Designing a small binder for the regulatory protein ArsR

The target is ArsR, a bacterial regulatory protein, and the binder is a helical miniprotein of 70 residues.

Target sequence: MKKVLVYQLISEIFKTLAHPLRIQILMMLSEKERCVCELLNEIGVEQSNLSQHLRILKKQGIIDSRKDGQKMFYRINLPSVLNLVSDAKKTLNDQAKGHEELYKTIKNI

Starting binder sequence: GNSKKYSEKEAEKIKEFLIEAKEEGDDDTIFMILGLLPYKGQMELLRKFIDFLKEDPELEEVVKEAEKML

Computed backbone of the complex, before any changes:
Amino acid sequence: MKKVLVYQLISEIFKTLAHPLRIQILMMLSEKERCVCELLNEIGVEQSNLSQHLRILKKQGIIDSRKDGQKMFYRINLPSVLNLVSDAKKTLNDQAKGHEELYKTIKNI
Amino acid sequence: GNSKKYSEKEAEKIKEFLIEAKEEGDDDTIFMILGLLPYKGQMELLRKFIDFLKEDPELEEVVKEAEKML
């Protein structure tokens, strides 16, 4: 496989994560498998909006679904995706610490 | 229960997603979309979409399961 194709595949993973509602869905599913009705109620968006984001996550293989009676349930299919979200949070914390230290240095002169 | 009808704009967005899922053979997405409608009290819209999907014999299984939601 050419390196350029691998970079493109990695890019698609990050594109799939690049939406706040999709991050919220992943965090809710990290706790447990959930009915789509539960996701709709707790996120509080229109059905079409939620459905679009679930489809995007499922097409990338990040989440998976199963039927149980009249309900559709979703779960994390690739748990390693949660490490990417956690590392992004760590990056935000590092950025905030850098700004705080610079601000303290400027303030002391 | 939510008794408020979806806007025409929201109903059209849902229909567009149903058509896309149908063209891709994604029965799980069709079932998920339809299953939210009764949960949100949109039974007339559910019937309308089931009737629309019945025209496609390849969707027989998902339509049969969705008819149980009525």

The site on ArsR includes a helical stretch running from Gln47 to Lys59. Beside it lie Val36, Cys37 and Leu40 on another helix, and strands carrying Lys67, Met72 and Tyr74. The binder meets this surface mainly with its first two helices.

All structures and binding effects here are computed rather than measured, and they may be mistaken. Each step alters the best design so far and is compared with it.

1. Does L37V weaken predicted binding? Yes, greatly. Leu37, on the binder's second helix, only grazes the target's Gln47, yet with valine the complex cannot be modelled reliably. So light a contact does not explain the loss. Valine is shorter and less suited to helices, so it may disturb the binder's own packing. The starting design stays.

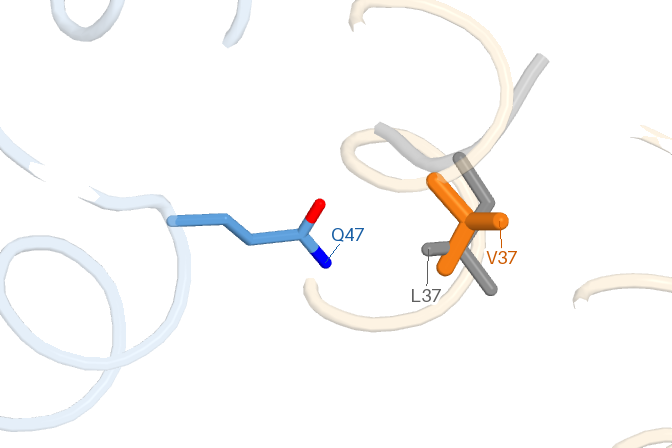
L37V laid onto the earlier pose near the target's Gln47, with the old side chain gray, the new one orange and target residues blue. Dashes in these pictures mark polar contacts in a single prediction; only those that persist from model to model count as bonds in the text.

2. What is the net effect of A21N on predicted binding? A large loss. Ala21, on the binder's first helix, sits just within reach of the target's Arg55. With asparagine, no dependable binding arrangement emerges. A polar side chain with little liking for helices may fit this spot poorly, and the change is dropped.

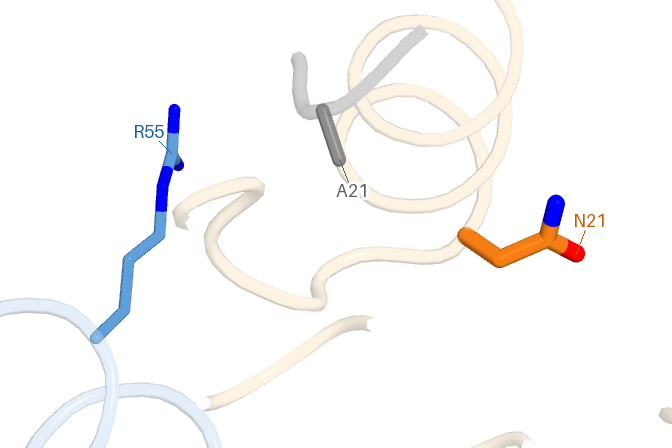
A21N laid onto the earlier pose, with the target's Arg55.

3. Is predicted binding tighter, looser or the same with L37F? Much looser. A bulky ring replaces the binder's Leu37 and its faint contact with the target's Gln47, and the docking becomes uncertain. Both a smaller and a larger hydrophobic residue fare badly here, which suggests that leucine's particular shape matters. Leucine stays.

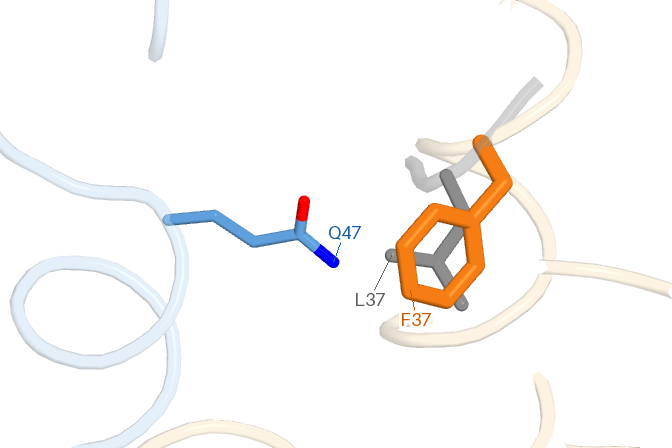
L37F beside the target's Gln47.

4. What is the expected outcome of I14E? Probably much weaker binding. Ile14, on the binder's first helix, rests against the target's Gln47 and Ser48, and the glutamate variant finds no convincing placement. The likely cost is trading a snug hydrophobic side chain for a charge that is hard to shield from water without a partner. The change is set aside.

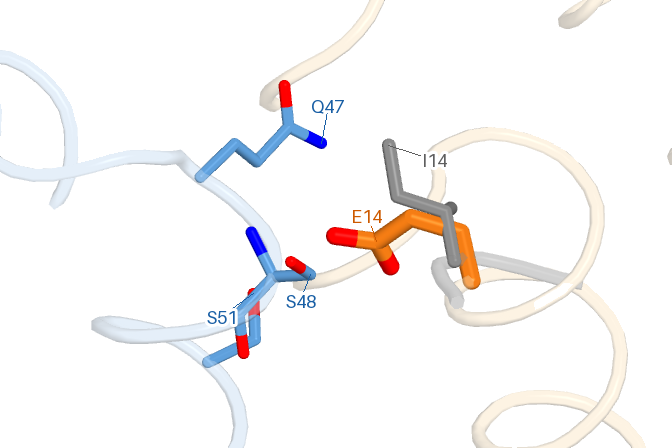
I14E with the target's Gln47, Ser48 and Ser51.

5. Are M32I and E65K together likely to hurt the interaction? Yes, badly, according to the prediction. Met32, on the binder's second helix, nestles among the target's Val36, Ser51, Met72 and Tyr74, while Glu65, on its fourth helix, brushes the target's Lys67. The variant has no trustworthy bound structure. Branched isoleucine may not follow methionine's flexible path, and the new lysine may repel Lys67. Either could be responsible, and neither is kept.

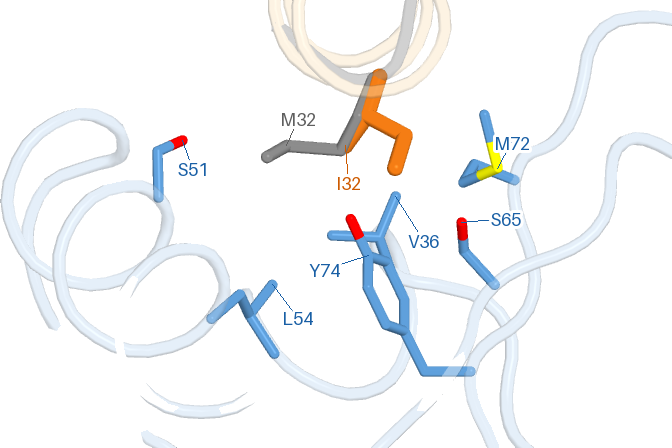
M32I laid onto the earlier pose, with the target's Val36, Ser51, Leu54, Ser65, Met72 and Tyr74.

6. Do Y39L and K68S weaken predicted binding? Yes, severely. The binder's Tyr39, on the second helix, lies against the target's Cys37, and its Lys68, on the fourth, skims the target's Gln70. After both changes, the binder's position is unresolved. Losing the broad ring is a plausible cause, but the serine's share cannot be separated. Both are discarded.

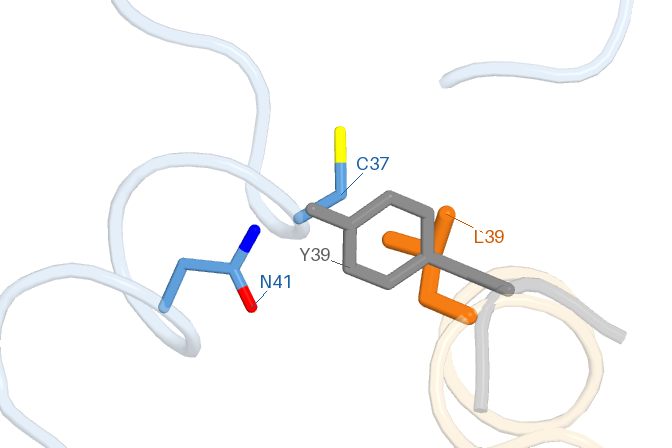
Y39L laid onto the earlier pose, with the target's Cys37 and Asn41.

7. What net effect is predicted for E10W? A large loss in binding. Glu10, on the binder's first helix, hydrogen-bonds to the backbone of the target's Gln47 and Ser48 and to the Ser48 side chain. It also lies against the target's Glu46, a like charge. Tryptophan removes that repulsion but cannot accept those hydrogen bonds, and no reliable complex forms in the model. The bonds, or the compact fit, seem to outweigh the charge penalty, so glutamate stays.

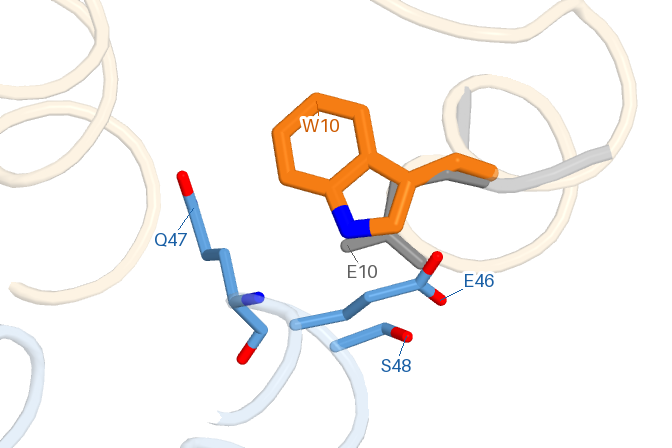
E10W laid onto the earlier pose, with the target's Glu46, Gln47 and Ser48.

8. With A21V and K40N, is predicted binding tighter, looser or the same? Tighter. The binder's Val21 settles against the target's Arg55, which alanine hardly reached. On the second helix, Lys40 leaned on the target's Leu40, whereas Asn40 only brushes Leu40 and Gln47. The binder's Asp26 also gains a salt bridge to the target's Lys58. Valine may offer arginine's long stem a better nonpolar surface, though neither change is tested alone. Both carry forward in what is now the best design so far.

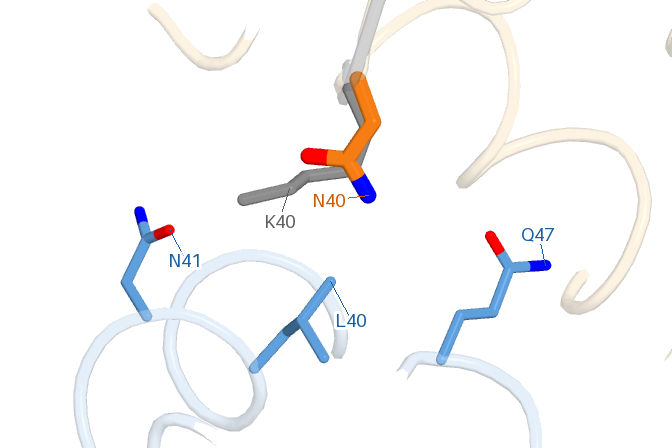
K40N with the target's Leu40, Asn41 and Gln47.

9. What outcome is expected from V21A with L36F? Probably far weaker binding. The binder gives up Val21's contact with the target's Arg55 and enlarges Leu36, which fits among the target's Val36, Cys37, Leu40 and Gln47. The modelled docking is no longer dependable. The starting design docks with alanine at position 21, so crowding by phenylalanine is the likelier cause, though this is an inference. Neither change is kept.

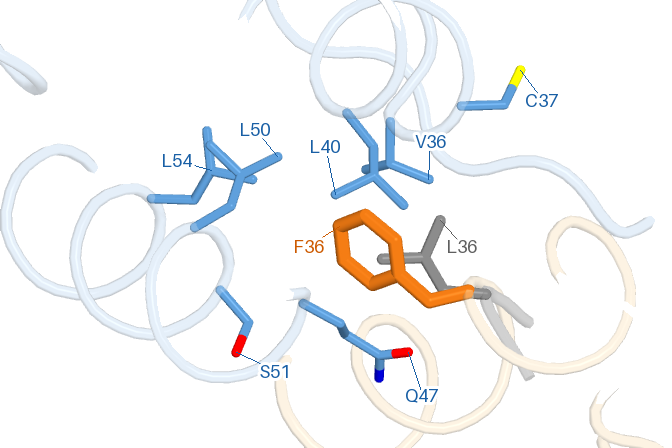
L36F with the target's Val36, Cys37, Leu40, Gln47, Leu50, Ser51 and Leu54.

10. Are E10A and V21F likely to harm the interaction? Yes, the predicted harm is large. Alanine cannot make the hydrogen bonds from the binder's Glu10 to the target's Gln47 and Ser48, and phenylalanine may be too big for Val21's place beside the target's Arg55. With no credible bound structure, the two effects cannot be told apart. The best design so far stands.

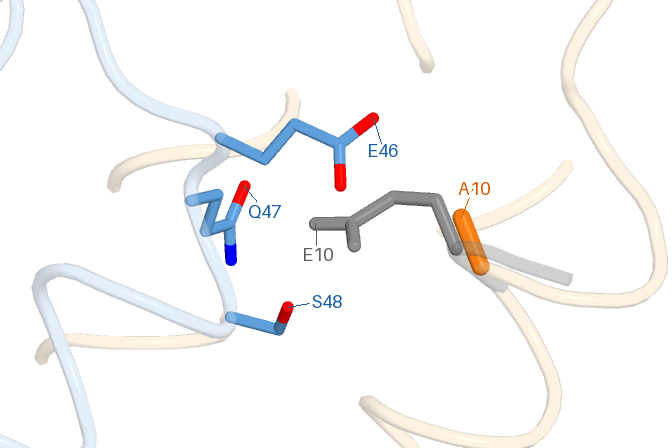
E10A laid onto the earlier pose, with the target's Glu46, Gln47 and Ser48.

11. Does E24T weaken predicted binding? No, it looks about the same. Glu24, on the binder's first helix, forms salt bridges with the target's Arg55 and Lys59, while threonine keeps only a glancing contact with Arg55. Those bridges may be worth little because water competes for the charges, or because the binder's Glu20 also pairs with Arg55. With no clear gain, Glu24 stays.

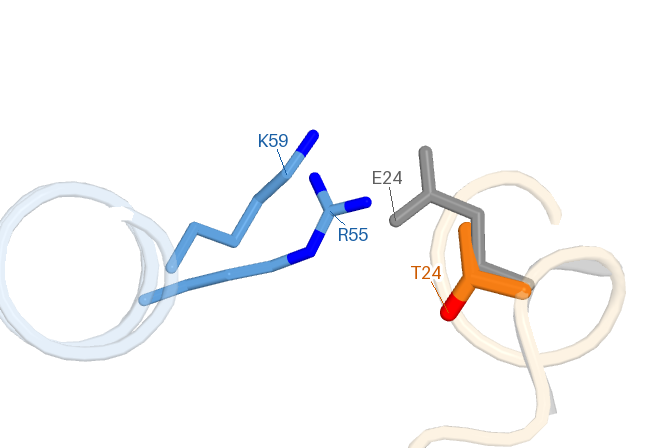
E24T with the target's Arg55 and Lys59.

12. What is the net effect of E24S plus E65K on predicted binding? A heavy loss, with no clear docking. Serine removes the binder's Glu24 bridges to the target's Arg55 and Lys59. The binder's Glu65 now forms a salt bridge with the target's Lys67, and lysine would turn that attraction into repulsion. Since threonine is tolerated at position 24, suspicion falls on E65K, although serine could behave differently. Both are dropped.

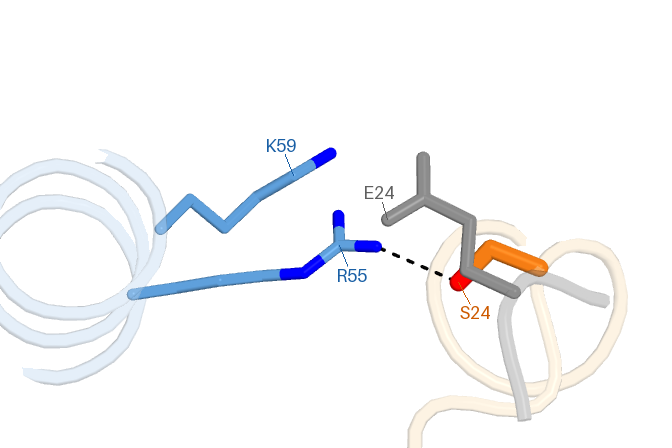
E24S with the target's Arg55 and Lys59.

13. Do N2E and L36N make predicted binding tighter, looser or the same? Far looser. The binder's Asn2, in its opening loop, has no lasting contact with ArsR, whereas its Leu36 fills the space by the target's Val36, Cys37, Leu40 and Gln47. The variant cannot be placed with any certainty. Putting polar asparagine into that largely hydrophobic patch is the more probable cause, though it is not isolated. Neither change carries forward.

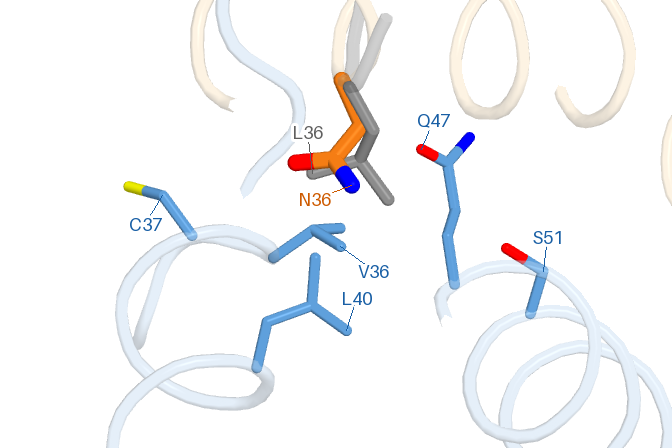
L36N with the target's Val36, Cys37, Leu40, Gln47 and Ser51.

14. What is the expected outcome of F17E? Probably much stronger binding. Phe17, on the binder's first helix, lies against the target's Ser51, Gln52 and Arg55. Glutamate lets go of Gln52 but stays against Ser51 and Arg55, adding a hydrogen bond to the serine and a salt bridge to the arginine. This polar, positive patch seems to prefer an acid to a ring.

Nearby, the binder's Lys13 takes up contact with the target's Ser48 as Ile14 loses it. The binder's Thr29 reaches Arg55, and its Asp28 loses a salt bridge to the target's Lys58. F17E joins A21V and K40N in the best design so far.

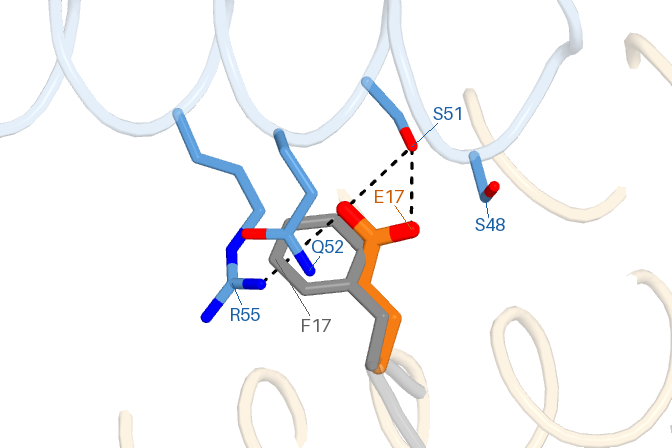
F17E with the target's Ser48, Ser51, Gln52 and Arg55.

15. Is E17R likely to hurt the interaction? Yes, predicted binding falls sharply. Arginine replaces the binder's Glu17, the partner of the target's Ser51 and Arg55, and no reliable arrangement remains. It would set a positive charge against Arg55, so the order of glutamate, then phenylalanine, then arginine fits a preference for negative charge here. Glu17 stays.

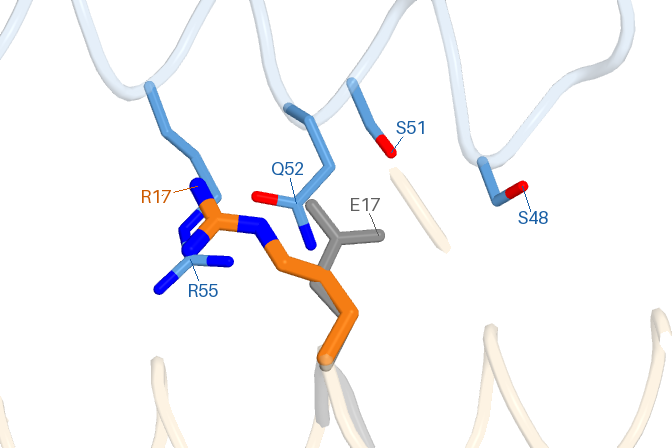
E17R laid onto the earlier pose, with the target's Ser48, Ser51, Gln52 and Arg55.

16. Do E10N and Y39I weaken predicted binding? Yes, greatly. The binder's Asn10 only skims the target's Glu46 and Ser48, without glutamate's hydrogen bonds, while Ile39 still meets the target's Cys37 as tyrosine did. The binder's Tyr6 shifts its hydrogen bond from the target's Gln47 to Glu46, and its Leu36 loses touch with Cys37. New contacts from the binder's Met32 to the target's Leu54, and from Asn40 to the target's Gln47, do not compensate. The lost Glu10 bonds look the likelier cause, but Y39I may contribute. Neither is kept.

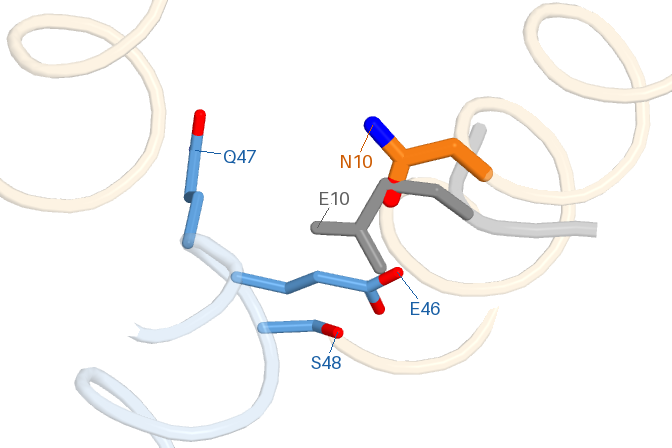
E10N with the target's Glu46, Gln47 and Ser48.

The best design overall comes from step 14 and carries F17E, A21V and K40N. It is predicted to bind far better than the starting design, and its interface is modelled with confidence.

Final binder sequence: GNSKKYSEKEAEKIKEELIEVKEEGDDDTIFMILGLLPYNGQMELLRKFIDFLKEDPELEEVVKEAEKML

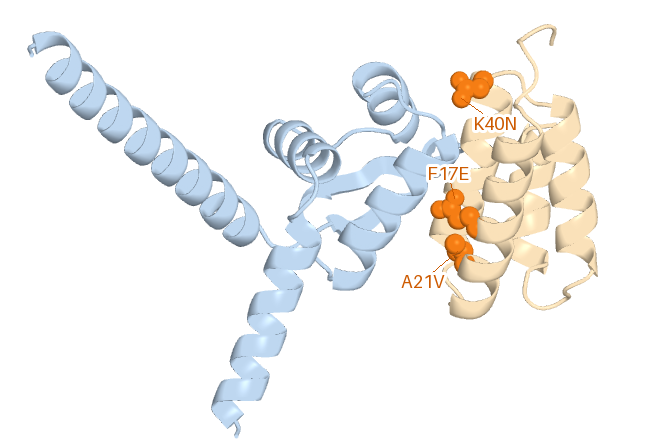
The whole final complex, with the target pale blue, the binder pale orange and the side chains that differ from the start as orange spheres.

The predictions favor a binder that meets the target's Ser51 and Arg55 with an acid at position 17, with a small nonpolar residue such as Val21 alongside. At the target's Gln47 and Ser48, they favor Glu10 as a hydrogen-bond acceptor and hydrophobic Ile14 beside it. On the second helix, the best design keeps Met32, Leu36 and Tyr39 against the target's surface around Val36, Cys37, Leu40 and Met72, and Glu65 pairs with the target's Lys67. The evidence for Val21 and these last four comes only from paired changes.

The predictions argue against a positive charge at binder position 17, and less directly at 65. They also disfavor an acid at 14, asparagine at 21, bulky or polar replacements for Leu36, and giving up Glu10. Leu37 is best left in place despite its slight contact, while Glu24 can give way to threonine at little predicted cost.